# Shaping a minibinder against a Proteus HicA toxin

The starting design is a 94-residue minibinder that lies along the N-terminal strand of its target, a HicA family toxin from a Proteus type II toxin-antitoxin system. All structures and binding effects here are computed, not measured.

Target: MFFKKLSPLTHKELIYGLKSLGFSLNRTKGSHEQWVKVSGGGKWVVTVDGHHSPFSRDLIKSMAKQAGVKAKNFHALCKGVVRASEILTEELGK

Starting binder: QSPRFVTIYDENTGDYYVFPFPKGSQKLVKEYIQELLRKNPDLDDLDEGEAIRFFRKNPELRKAFREFVKEQEKNEDDYGEEGQEYLKEIRRIL

The predicted pose of the binder on its target:
Amino acid sequence: MFFKKLSPLTHKELIYGLKSLGFSLNRTKGSHEQWVKVSGGGKWVVTVDGHHSPFSRDLIKSMAKQAGVKAKNFHALCKGVVRASEILTEELGK
Amino acid sequence: QSPRFVTIYDENTGDYYVFPFPKGSQKLVKEYIQELLRKNPDLDDLDEGEAIRFFRKNPELRKAFREFVKEQEKNEDDYGEEGQEYLKEIRRIL
Repeated sequence: MFFKKLSPLTHKELIYGLKSLGFSLNRTKGSHEQWVKVSGGGKWVVTVDGHHSPFSRDLIKSMAKQAGVKAKNFHALCKGVVRASEILTEELGK
Repeated sequence: QSPRFVTIYDENTGDYYVFPFPKGSQKLVKEYIQELLRKNPDLDDLDEGEAIRFFRKNPELRKAFREFVKEQEKNEDDYGEEGQEYLKEIRRIL
């Protein structure tokens, strides 16, 4: 397909995106996960509840905000159709 | 501007799509996306034959997309499985 539709994220796809952004799993309790990144003197925390997988647009938007990335870019990254370097360049080039 | 995939919103369906955005053709690509959306209100149903005919009518654009794909293939391993498959799909149309 010439245009690639962004479907809801599986848990595996979400984790791929978080790892690509430099997050590491800090804590797990049941299906609830806390992913953490420490960078540039700041700390970012993304909370993930695996029971909500596949994640819909509202949950993706919430996790993207926690990750400090625009929702559209975060979604595409998690799907593996864009690279983390492309997203960081775009967001810094404002 | 570095060539990259971009995320676009289809207000007719409420869906997000990823689309290749070749270097130096941003305005031209944007104009053609707008035209395609007018003719085809659902991007998911865009006919492959229509995409091929579109590129035949726009050889400069077709060349830009071919160069884009070649450039992204240099870093193919930085994409997830879905992204790598998407590059193959785009190449098949060009």

The binder's second strand pairs with the target backbone at Lys4 and Leu6, while hydrophobic binder residues surround target Phe2 and Phe3. Binder residues 78 to 83 meet the target's Gly80 to Arg83 loop. Each candidate mutates the best design so far, called the reference, and is judged against it.

## Candidate 1

Tyr17Trp, Ile33Val and Asp78Glu are together disfavored by the calculation. In the reference, Tyr17 lies against target Phe3, Lys4 and Lys5, Ile33 against target Phe3, and Asp78 against target Arg83. Tryptophan may crowd the paired strands, but the candidate cannot be placed reliably enough to tell.

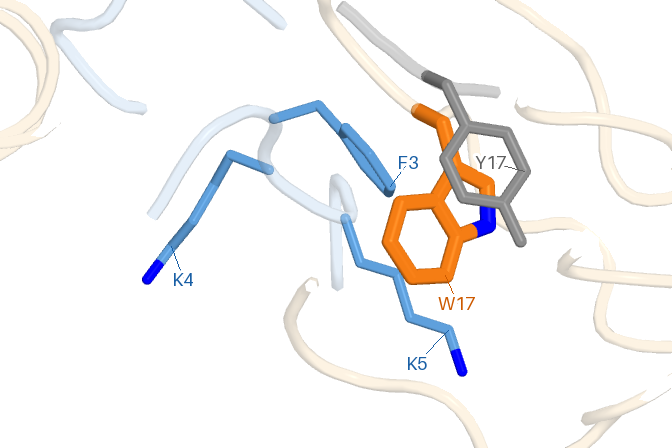
Tyr17Trp beside target Phe3, Lys4 and Lys5, with the old side chain gray, the new orange and target residues blue. In every panel, a dashed line is a polar contact in that particular model; the discussion ignores those that don't recur across predictions.

## Candidate 2

With Tyr16Leu and Asp78Glu, the design is favored and becomes the reference. Leu16 keeps the backbone hydrogen bond to target Leu6 and still touches target Lys72, but leaves target Arg57. Glutamate, one carbon longer than aspartate, now forms a salt bridge with target Arg83. Either mutation could supply the gain.

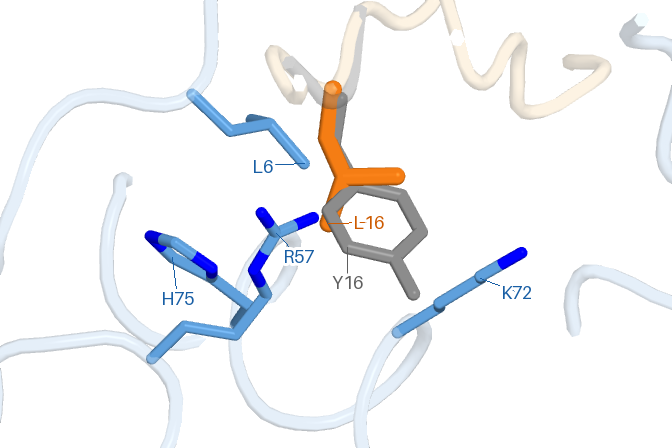
Tyr16Leu with target Leu6, Arg57, Lys72 and His75.

## Candidate 3

Thr7Lys, Asp44Met, Ala51Phe and Glu82Gln are strongly disfavored, and no dependable complex emerges. The mutations remove acids that paired with target Lys5, Lys4 and Lys79, put a positive charge near target Lys72, and add bulk beside target Phe2. Any of these might hurt.

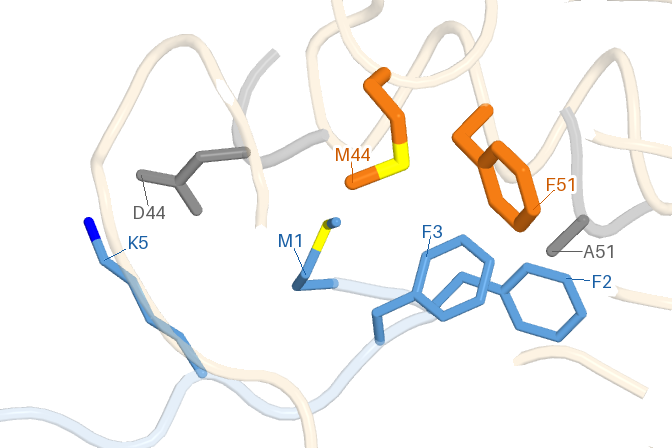
Asp44Met and Ala51Phe overlaid on the reference pose, near target Met1, Phe2, Phe3 and Lys5.

## Candidate 4

Combining Phe19Leu, Lys30Phe, Phe55Ala and Glu82Ala is heavily disfavored, leaving the binder's placement uncertain. Both replaced phenylalanines touched target Phe2, Lys30 paired with target Glu90, and Glu82 with target Lys4 and Lys79. Packing and charge pairing may both suffer.

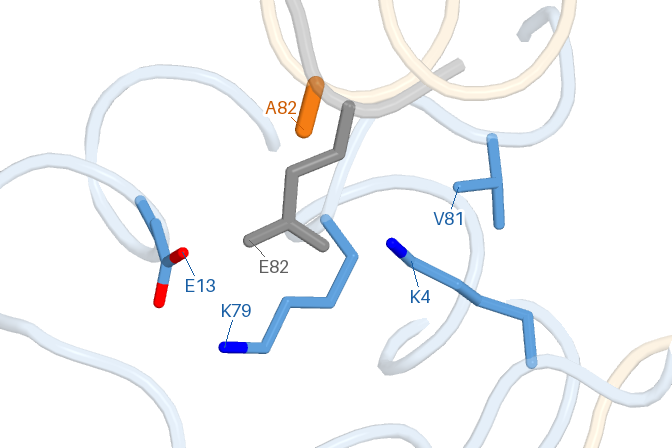
Glu82Ala with target Lys4, Glu13, Lys79 and Val81.

## Candidate 5

Phe5Leu, Ala51Phe, Phe54Ile and Tyr79Arg make a candidate that the calculation strongly disfavors and cannot position with confidence. Tyr79 rested along target Val81, Val82 and Arg83, so an arginine there could be repelled by the target's own. Phe51 may also crowd target Phe2.

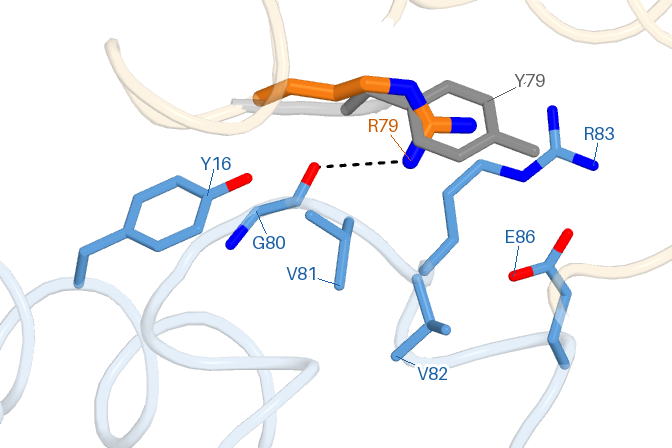
Tyr79Arg with target Val81, Val82, Arg83 and Glu86.

## Candidate 6

Leu16Phe, Ala51Leu and Phe55Ser are disfavored. Phe16 trades target Lys72 for target Arg57, and Leu51 still touches target Phe2. The small, polar Ser55 loses its hold on that ring, a plausible cost even though binder Tyr86 and Ile90 gain contact with it.

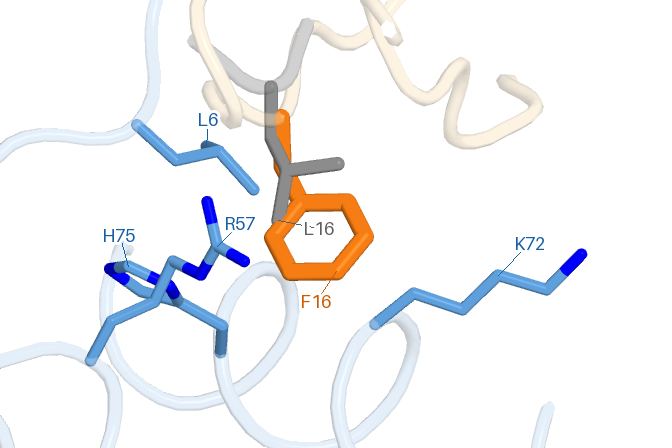
Leu16Phe with target Leu6, Arg57, Lys72 and His75.

## Candidate 7

Lys30Glu with Tyr86Phe is favored, and both carry forward. Without its hydroxyl, residue 86 gives up a hydrogen bond to the target Phe2 backbone but spreads its packing from target Lys4 to Phe2, Phe3 and Val81 as well. This closer hydrophobic fit may outweigh position 30's lost salt bridge to target Glu90.

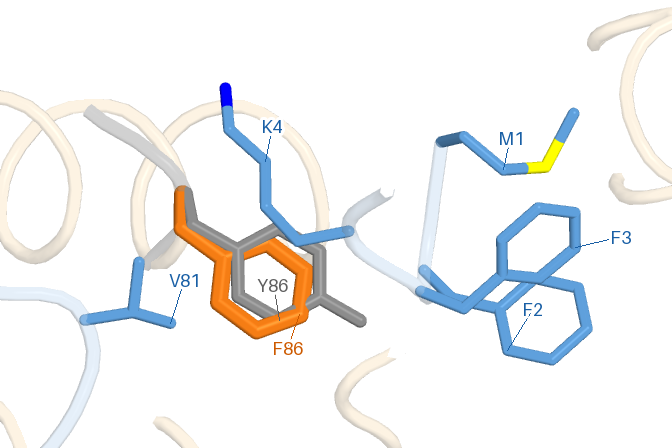
Tyr86Phe with target Phe2, Phe3, Lys4 and Val81.

## Candidate 8

Glu30Asp, Phe65Val and Glu78Leu are disfavored by a wide margin, with no trustworthy structure. Glu30 had no stable target contact, so suspicion falls on the others: valine shortens a side chain that reached target Phe2, and leucine cannot form a salt bridge with target Arg83.

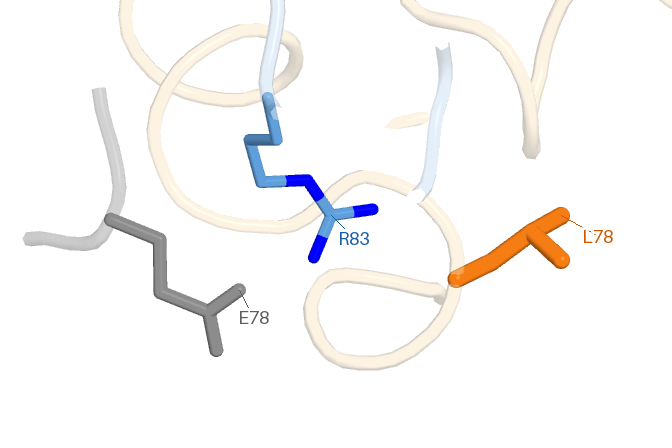
Glu78Leu overlaid on the reference pose, beside target Arg83.

## Candidate 9

Tyr9Glu, Phe19Leu and Ile93Leu are favored and join the reference. Glu9 turns simple packing against target Arg57 into a salt bridge. Leu19 keeps target Phe3 but releases target Phe2, which Leu93 now reaches. Phe19Leu is tolerated here, suggesting that candidate 4's trouble came from its other mutations.

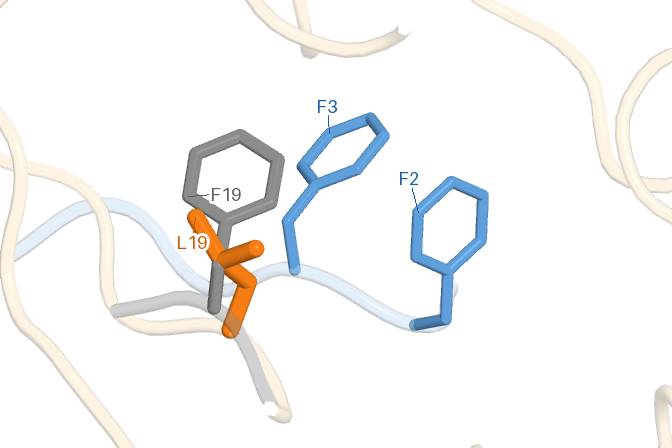
Phe19Leu with target Phe2 and Phe3.

## Candidate 10

Pairing Tyr79Phe with Phe86Tyr is disfavored. Phe79 retains its contacts along target Val81 to Arg83. Tyr86 regains its hydrogen bond but loses target Phe3, while binder Ala51 and Ile90 lose target Phe2. As in candidate 7, phenylalanine seems preferable at 86, though neither comparison isolates it.

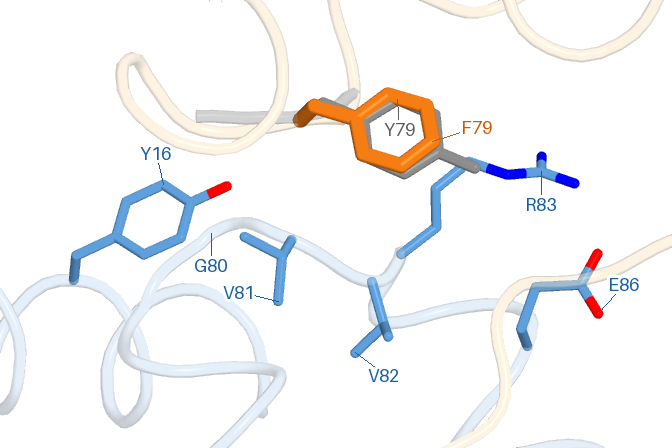
Tyr79Phe with target Val81, Val82, Arg83 and Glu86.

## Candidate 11

Ala51Val plus Gly83Glu is strongly disfavored, and the binding geometry is unresolved. Ala51 touched target Met1 and Phe2. Gly83 made a backbone hydrogen bond with target Gly80, a close approach that probably leaves little room for a glutamate side chain.

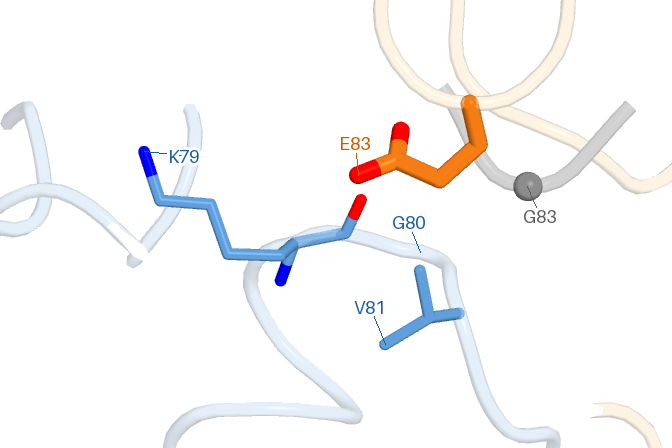
Gly83Glu with target Lys79, Gly80 and Val81.

## Candidate 12

Gln1Asn, Thr7Val and Pro20Leu are favored, giving a new reference. Valine replaces threonine's hydroxyl with a methyl and touches the hydrophobic target Leu6 as well as target Lys72. Binder Phe5 gains target Asn73, Glu86 and Ile87. Asn1 makes no lasting contact and Leu20 only grazes the target, so any contribution from them may be indirect.

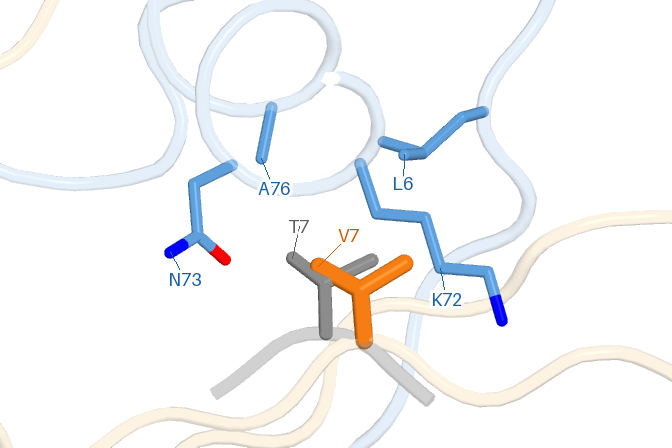
Thr7Val with target Leu6, Lys72, Asn73 and Ala76.

## Candidate 13

Leu20Asn, Glu78Arg, Glu82Asp and Glu89Asn are sharply disfavored, yielding no reliable arrangement. Leu20 had little contact, but the glutamates all formed salt bridges. Arg78 would confront target Arg83 with a like charge, while target Lys4 sees one acidic partner shortened and another neutralized.

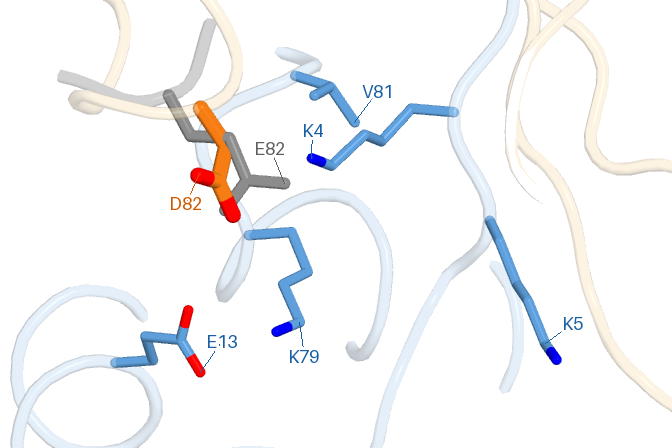
Glu82Asp with target Lys4, Lys5, Glu13, Lys79 and Val81.

## Candidate 14

For Val18Phe, Leu20Ala and Leu93Met, the calculation strongly disfavors the result. Phe18 preserves the backbone pairing but shifts its packing from target Lys4 to Val82. Ala20 gains a backbone hydrogen bond with target Phe2, which Met93 no longer touches. Binder Phe5 loses target Glu86 and Ile87, and Glu9 loses a salt bridge to target Lys72, suggesting that the bulky ring displaces the sheet.

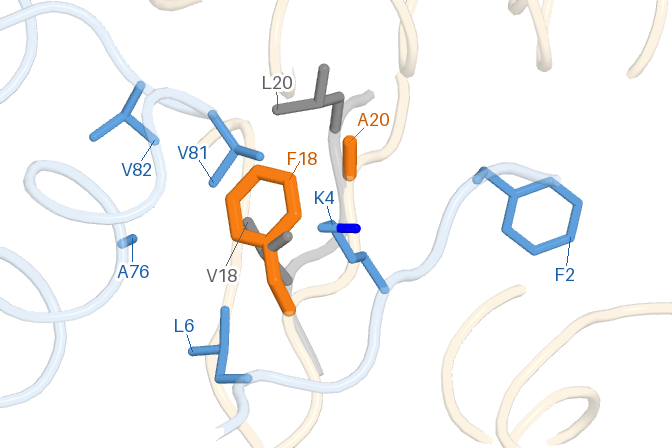
Val18Phe and Leu20Ala with target Phe2, Lys4, Leu6, Val81 and Val82.

## Candidate 15

Tyr17Leu, Asn75Tyr and Glu89Met are heavily disfavored. Leu17 keeps target Lys5 but loses target Phe3, and the uncharged Met89 forfeits a salt bridge to target Lys4. Tyr75 stays against target Arg83. Binder Glu9 also separates from target Lys72, so poorer charge pairing may contribute.

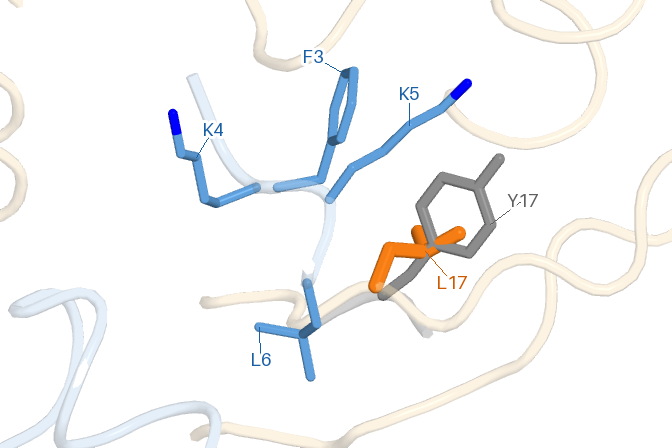
Tyr17Leu with target Phe3, Lys4, Lys5 and Leu6.

## Candidate 16

Ile33Val, Ala51Val, Phe55Tyr and Asn75His are favored and kept. Val51 adds target Phe3 to its contacts with target Met1 and Phe2, while the other mutated positions keep their partners. Binder Leu20 gains a backbone hydrogen bond to target Phe2 and Asp42 a salt bridge to target Lys5, although Glu89's bridge to target Lys4 is among the losses. Tolerance of these valines points toward Tyr17Trp in candidate 1 and Gly83Glu in candidate 11 as the likely liabilities.

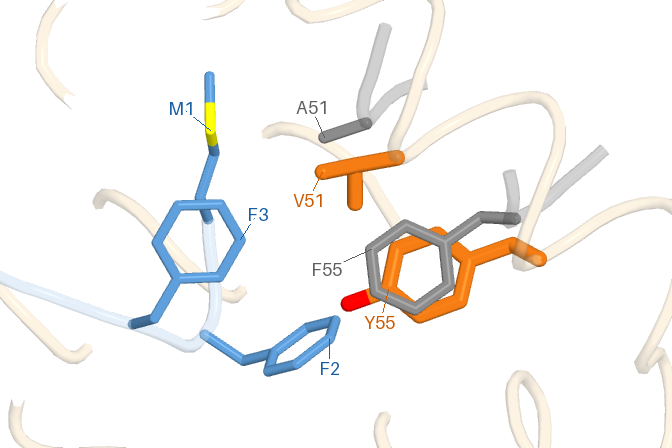
Ala51Val and Phe55Tyr with target Met1, Phe2 and Phe3.

## What the target wants

Candidate 16 is the best design overall, strongly favored over the start and with a confidently predicted interface. It carries Gln1Asn, Thr7Val, Tyr9Glu, Tyr16Leu, Phe19Leu, Pro20Leu, Lys30Glu, Ile33Val, Ala51Val, Phe55Tyr, Asn75His, Asp78Glu, Tyr86Phe and Ile93Leu.

Final binder: NSPRFVVIEDENTGDLYVLLFPKGSQKLVEEYVQELLRKNPDLDDLDEGEVIRFYRKNPELRKAFREFVKEQEKHEDEYGEEGQEFLKEIRRLL

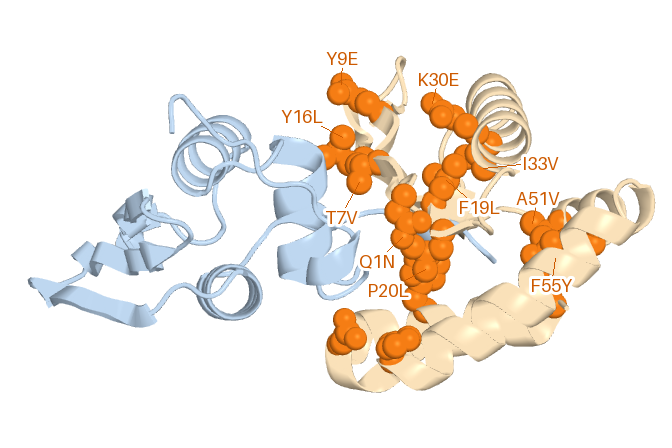
The final complex, with the target pale blue, the binder pale orange and side chains that differ from the start as orange spheres.

Because mutations came in groups, preferences at single positions are inferences. The predictions favor a binder strand paired with target Phe2, Lys4 and Leu6, with modest aliphatic side chains at binder positions 7, 16 and 18 and tyrosine at 17. They also favor a hydrophobic enclosure for target Phe2 and Phe3: aromatics at binder positions 55 and 65, phenylalanine at 86, and leucine or valine at 19, 33 and 51.

Around this core, the favored designs meet positive charges with acids. Binder Glu9 faces target Arg57 and Lys72, binder Asp15, Asp42 and Asp44 face target Lys5, binder Glu78 faces target Arg83, and binder Glu82 faces target Lys4 and Lys79. Binder Tyr79 and Gly83 hold the target's Gly80 to Arg83 loop close.

The predictions argue against large rings at binder positions 18 and 51, a bulky replacement for Gly83, shrinking the aromatics at 55 and 65, removing the paired acids, and placing positive charge beside target Arg83.